The target was a DUF2093 domain-containing protein from Pseudomonadota: MLMSQSGRLARLHYLSGGFRQLSAGDHVVCAVSGQTIPLDMLRYWCAERQEAYATAEISVRRHLEGK

The starting binder was an antibody Fv: VH: QVQLVQSGAEVKKPGSSVKVSCKASGGTDSNYLIHWVRQAPGQGLEWMGIILFSSDQKYYNQRFKGRVTITADESTSTAYMELSSLRSEDTAVYYCARTDKTKGTSLYIDVWGQGTLVTVSS VL: DIVMTQTPLSLSVTPGQPASISCRSSQSLVSPYFPTSLHWYLQKPGQSPQLLIYEVSKRASGVPDRFSGSGSGTDFTLKISRVEAEDVGVYYCMQLHKLPFTFGQGTKLEIK

Co-folded model of the target and the binder:
């Protein structure tokens, strides 16, 4: 965890190659499952939708969906 | 109908690398998921990895421990799989295969390439 | 990894007779968010695999209705109501529920 902020939801801005943290916090929430994702475990997101995903499987499936 | 056409068979020495190409042709291209799957002689199918073609997101089978690299060139509708540090156990037919992104949330392979035999021998 | 176990590994069938192939996963394939990602493929001699059944029970385009799939959780079955000579090959189940995606070992179907 680059920035340890126990128990607070972070706001992030997602890019195709990474993300930037916009507010203090230590986790985000998966857009599909509602699971908590610690920032140091965050690996999957969609920049276009500005969504984080808990697993690669969720990310793949969500990218298949139309808008 | 979409077809996946792969590069030709290769004979390689242990310790070298191979790069197999997979070109989508015969249909509308853009938002395909491309899998790589191999089949050793007389054996079953082994999934190697996937690339989400237009977003360049990649997911690998960790069994290959960084020996596999999957890339794509959207301008030529071609995906590539490179396997490095080749061993005799890597002798197999290598398939590319796709999941059509326009089929909603269904995640299944619907089209397979013809396969590329890679033989690793000294 | 989710291990997919097929039984039998080989079967020999008289034309016109039924065939049944079992596929068992080491973990449940149920998803609260997506359809069950369990699919069946046929690899005819000398050919690439081809899709038969997707999402447990849905037939792919052009697949005869003598092929059917069923099951849930960890237990899945492919049935051929009347085997024909063109059905010869190796049948694979595949899960795309959890990475890495995995196949069963294959079931070779032969004609007596």
């Amino acid at each position: 965890m680059l920035m340890s902020q126990s128990g607070r939801l972070a706001r992030l801005h997602y890019l195709s190659g990474g993300f930037r943290q916009l507010s203090a916090g230590d986790h985000v929430v998966c857009a599909v499952s509602g699971q908590t994702i610690p920032l140091d475990m965050l690996r999957y997101w969609c920049a276009e939708r500005q969504e984080a995903y808990a697993t690669a499987e969720i990310s793949v499936r969500r990218h298949l969906e139309g808008k | 109908q979409v077809q996946l056409v792969q590069s030709g068979a290769e004979v390689k020495k242990p310790g070298s690398s191979v790069k197999v190409s997979c070109k989508a042709s015969g249909g509308t291209d853009s938002n395909y998921l491309i899998h790589w799957v191999r089949q050793a002689p007389g054996q079953g199918l082994e999934w190697m990895g996937i690339i989400l073609f237009s977003s360049d997101q990649k997911y690998y089978n960790q069994r290959f421990k960084g020996r596999v690299t999957i890339t794509a060139d959207e301008s030529t509708s071609t995906a590539y799989m490179e396997l490095s540090s080749l061993r005799s156990e890597d002798t197999a037919v290598y398939y590319c295969a796709r999941t059509d992104k326009t089929k909603g949330t269904s995640l299944y392979i619907d089209v397979w390439g013809q396969g590329t035999l890679v033989t690793v021998s000294s | 990894d989710i291990v997919m176990t097929q039984t039998p590994l080989s079967l020999s069938v008289t034309p016109g007779q039924p065939a049944s192939i079992s596929c068992r996963s080491s973990q449940s394939l149920v998803s609260p968010y997506f359809p069950t990602s369990l699919h069946w493929y046929l690899q005819k001699p000398g050919q690439s695999p081809q899709l038969l059944i997707y999402e447990v029970s849905k037939r792919a385009s052009g697949v005869p209705d003598r092929f059917s799939g069923s099951g849930s959780g960890t237990d899945f079955t492919l049935k051929i109501s009347r085997v024909e000579a063109e059905d010869v090959g190796v049948y694979y189940c595949m899960q795309l529920h959890k990475l890495p995606f995995t196949f069963g070992q294959g079931t070779k179907l032969e004609i007596k």

The site comprised the target's helix from A56 to L64, the following E65, G66 and K67, and loop residues V32, S33 and Y44. Binder residues are marked HC (heavy chain) or LC (light chain) and numbered sequentially along each chain; unmarked residues are the target's. All structures and effects on binding were computed, not measured.

The HC mutation T to L at position 105 compromised predicted affinity relative to the start. Neither design could be placed reliably on the target, so contacts offered no explanation.

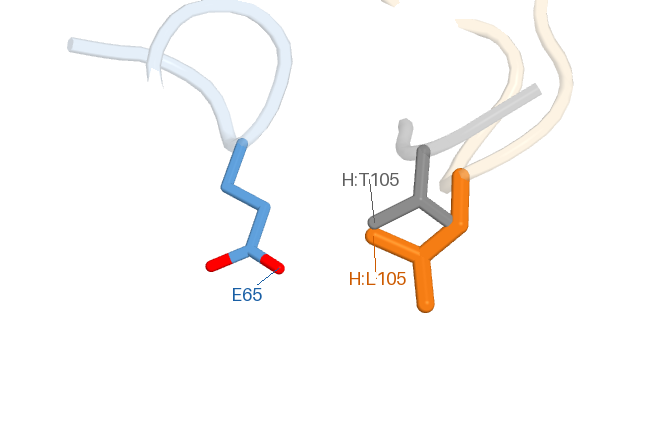
HC T to L at position 105 near E65, with the old side chain gray, the new orange and target residues blue. Only one of the repeated predictions is pictured each time, with dashes for its possible hydrogen bonds; a bond that most other predictions lack is treated as absent in the text.

Carrying HC Y to S at position 59 and LC L to R at position 99, the modelled complex appeared less stable than the start. Its geometry remained uncertain, and neither change could be singled out.

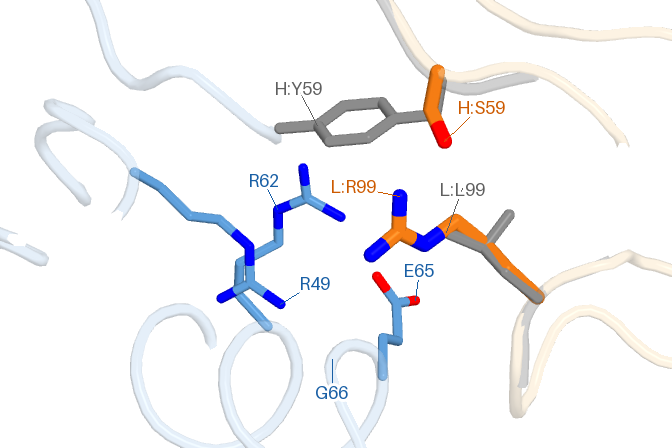
HC Y to S at position 59 and LC L to R at position 99, overlaid near R49, R62, E65 and G66.

With HC Y to Q at position 59 and HC S to T at position 106, the binder was predicted to bind more loosely. Again no dependable interface emerged, and the start was retained.

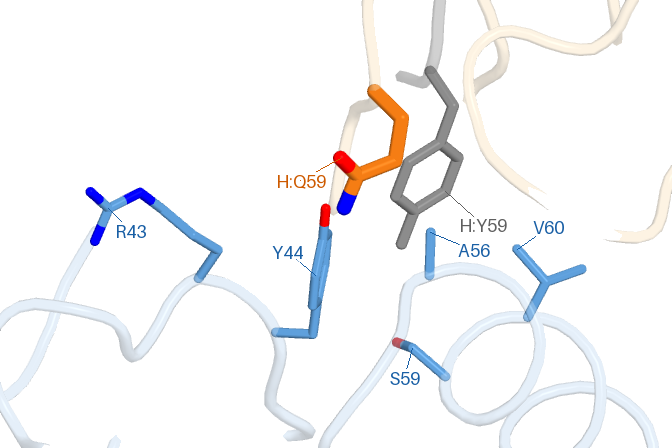
HC Y to Q at position 59, near Y44, A56 and V60.

The HC mutation L to E at position 107 boosted predicted affinity. The binder now took a defined position, with the new carboxylate forming a salt bridge to R61. In this background, that pairing probably outweighed repulsion from nearby E65. This mutant became the best design so far.

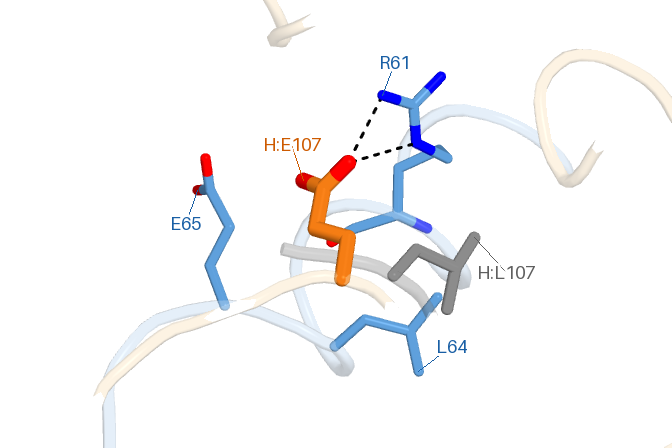
HC L to E at position 107, overlaid near R61, L64 and E65.

Carrying HC L to H at position 52 and HC Y to N at position 59, the modelled complex appeared far less stable and lost its defined geometry. The leucine had rested against H63, and the tyrosine against Y44, A56 and V60. More polar replacements plausibly covered this largely nonpolar surface poorly.

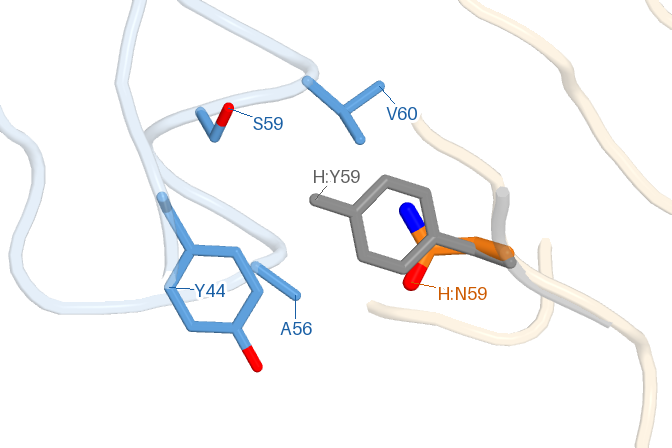
HC Y to N at position 59, overlaid near Y44, A56 and V60.

With HC S to G at position 30, the binder was expected to bind about as before. Neither residue made lasting contact with the target, and the serine was kept.

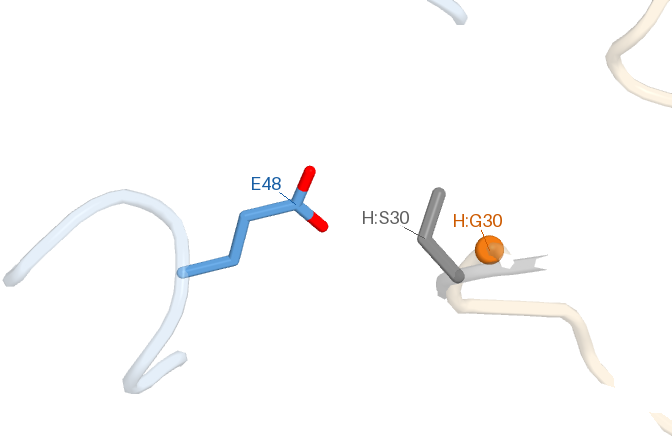
HC S to G at position 30, near E48.

Together, HC K to Y at position 101 and HC E to D at position 107 severely compromised predicted affinity. The lysine had only grazed K67, while the glutamate had paired with R61. A shorter acid or a bulky ring might have unsettled the loop, but the mutant's placement was too uncertain to tell.

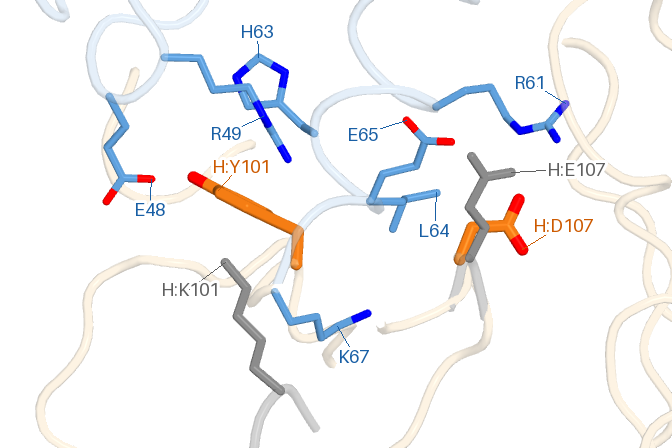
HC K to Y at position 101 and E to D at position 107, overlaid near R61, E65 and K67.

Carrying HC E to L at position 107 and LC P to E at position 35, the modelled complex appeared much less stable. Both original residues had engaged R61, the glutamate by its salt bridge and the proline by a backbone hydrogen bond. Disturbing them together may explain why no clear binding orientation remained.

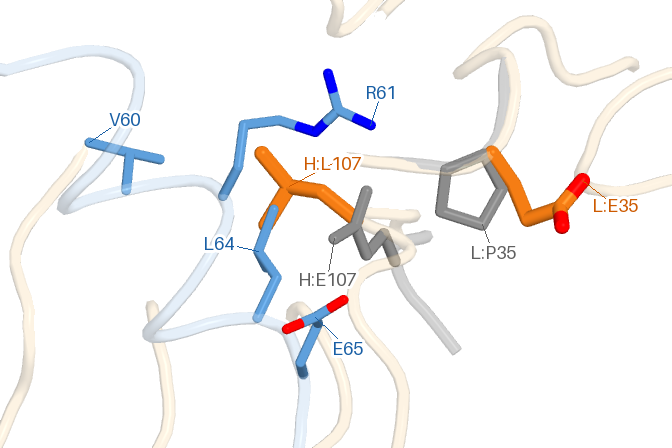
HC E to L at position 107 and LC P to E at position 35, overlaid near R61 and E65.

With HC D to P at position 100 and HC T to L at position 105, the binder was predicted to bind far more tightly. The aspartate had made no steady contact, and the proline only brushed L64. Whereas the threonine had skimmed G66, the leucine lay against R61, R62 and E65 and hydrogen-bonded to R61 through its backbone.

The binder shifted, bringing HC L52 against L64 and giving HC Q57 hydrogen bonds to S59 and H63, while HC L33 left H63 and LC F34 left V32 and R62. Since the leucine alone had fared worse in the start, any benefit from it probably depended on HC E107 or on the proline shaping the loop. Both changes were carried forward.

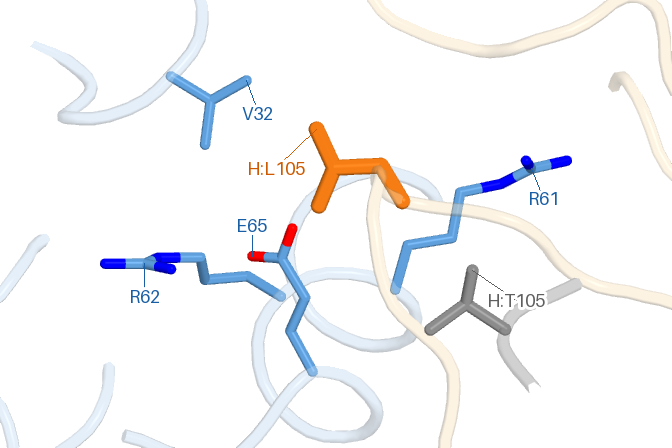
HC T to L at position 105, overlaid near V32, R61, R62 and E65.

The combination of HC K to L at position 101 and HC T to S at position 102 sharply reduced predicted affinity. The lysine had lain against G66, and the threonine had shared a main-chain hydrogen bond with L64. The mutant could not be positioned reliably, suggesting that this pair helped align the loop with the helix end.

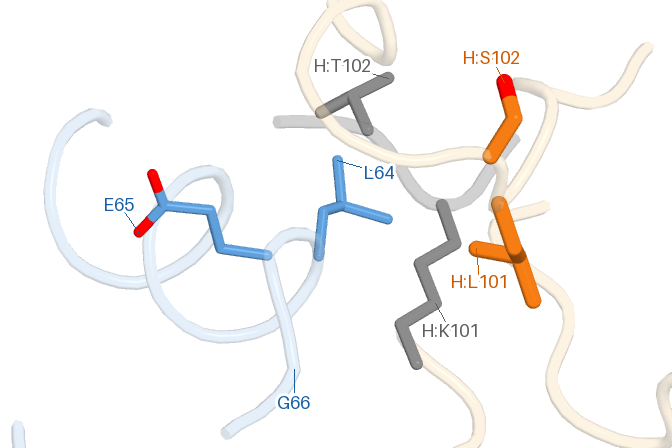
HC K to L at position 101 and T to S at position 102, overlaid near L64, E65 and G66.

Carrying only HC T to I at position 102, the modelled complex appeared far less stable than that of the best design so far. The main-chain bond to L64 gave way to glancing contacts with E65 and G66. The binder moved, gaining LC contacts but losing the hydrogen bonds from HC Q57 to H63 and HC G104 to E65. Both side chains are beta-branched, so threonine's hydroxyl or smaller size probably mattered.

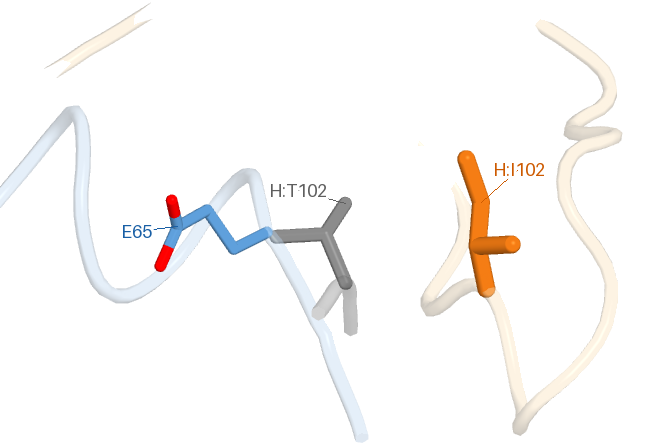
HC T to I at position 102, overlaid near E65.

With HC N to R at position 31 and HC K to H at position 101, the binder was expected to bind much more loosely. The asparagine had lightly touched H63 and L64; the arginine formed a salt bridge with E48 but approached the like charges of R49 and K67. The histidine merely brushed L64 and G66, and the backbone bonds of HC T102 and HC G104 disappeared. The new ion pair apparently could not offset these costs.

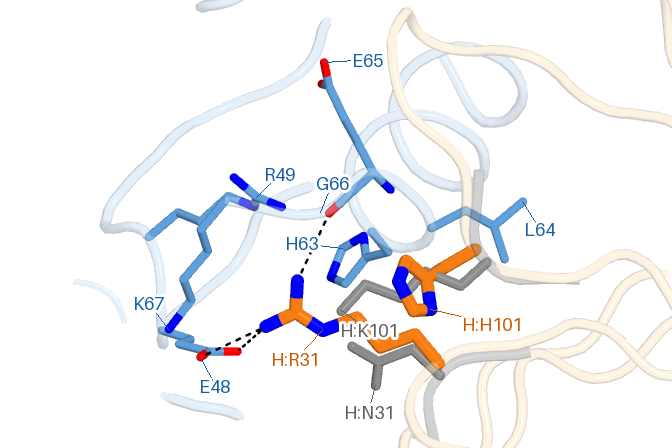
HC N to R at position 31 and K to H at position 101, near E48, R49, G66 and K67.

Combining HC L to V at position 52 with HC K to L at position 101 greatly compromised predicted affinity. The old side chains had covered H63, L64 and G66, and without them no trustworthy arrangement emerged. Every mutant lacking HC K101 had fared badly, though always with a second change present.

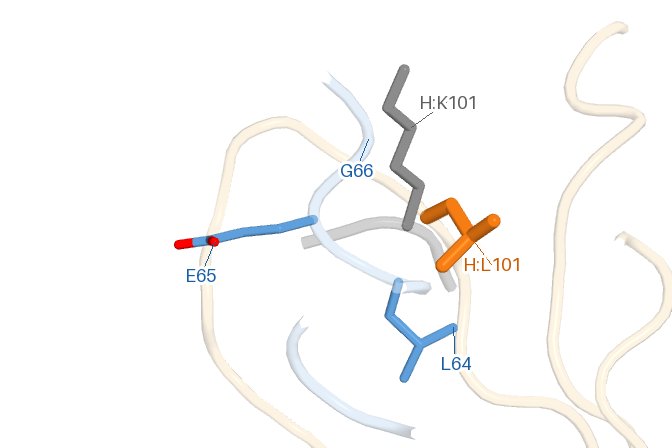
HC K to L at position 101, overlaid near L64, E65 and G66.

Carrying HC S to E at position 106, the modelled complex appeared much less stable. The serine had only grazed R61 and L64, and the glutamate grazed L64 alone. Elsewhere, LC contacts grew, but HC L52 and HC T102 lost their hold on L64, and HC Q57 its bond to H63. The larger, charged residue probably acted indirectly, by disturbing the loop.

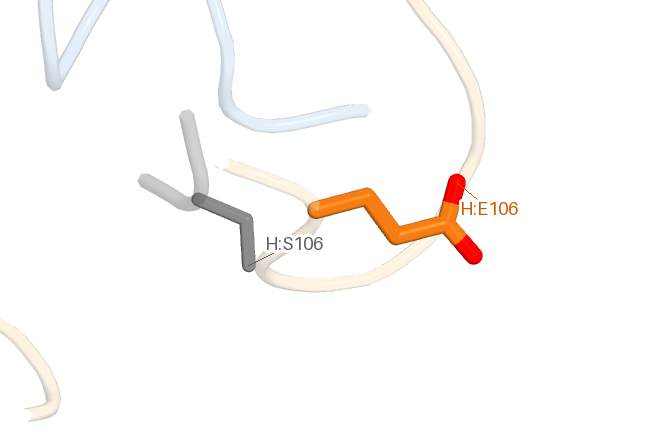
HC S to E at position 106, with the two side chains overlaid.

With HC E to L at position 107 and LC H to Q at position 97, the binder was predicted to bind more tightly. The leucine gave up the salt bridge but still lay against R61, while the glutamine, like the histidine, only skimmed E57 and R61. HC N31 gained a hydrogen bond to the H63 backbone, and LC F34 withdrew from E57 and I58. These contacts did not clearly explain the gain, but the salt bridge seemed dispensable in this setting. Both changes were kept.

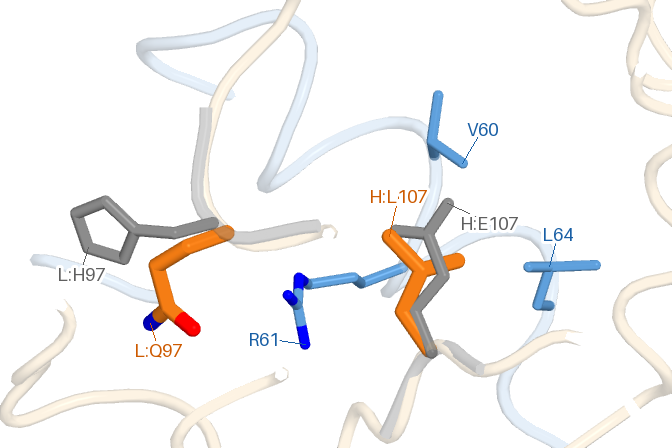
HC E to L at position 107 and LC H to Q at position 97, near V60, R61 and L64.

This mutant was the best overall and was predicted to bind far better than the start, from which it differed by HC P100, HC L105 and LC Q97. Its sequence was: VH: QVQLVQSGAEVKKPGSSVKVSCKASGGTDSNYLIHWVRQAPGQGLEWMGIILFSSDQKYYNQRFKGRVTITADESTSTAYMELSSLRSEDTAVYYCARTPKTKGLSLYIDVWGQGTLVTVSS VL: DIVMTQTPLSLSVTPGQPASISCRSSQSLVSPYFPTSLHWYLQKPGQSPQLLIYEVSKRASGVPDRFSGSGSGTDFTLKISRVEAEDVGVYYCMQLQKLPFTFGQGTKLEIK

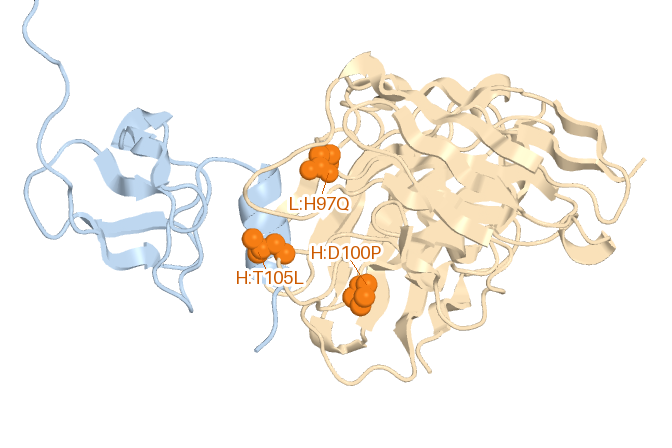
The whole final complex, with the target pale blue, the binder pale orange and side chains differing from the start as orange spheres.

The predictions favored a binder that surrounded R61, with nonpolar side chains at HC L105, HC L107 and LC F34 and hydrogen bonds from LC S37 and the LC L96 backbone. The two leucines succeeded in company, arriving with HC P100 and LC Q97 respectively. Along the helix, the models favored aliphatic HC L33 and HC L52 over V60, H63 and L64, aromatic HC Y59 over Y44, A56 and V60, and hydrogen-bonding amides at HC N31 and HC Q57. At the helix end, they favored lysine at HC 101, threonine at HC 102 and a small serine at HC 106, in a loop whose backbone bonded to L64, E65 and G66.

They disfavored isoleucine at HC 102, glutamate at HC 106, and the combinations that replaced HC L52, HC Y59 or HC K101. Neither a peripheral salt bridge nor added LC contacts were predicted to compensate when the hold on the helix end was lost.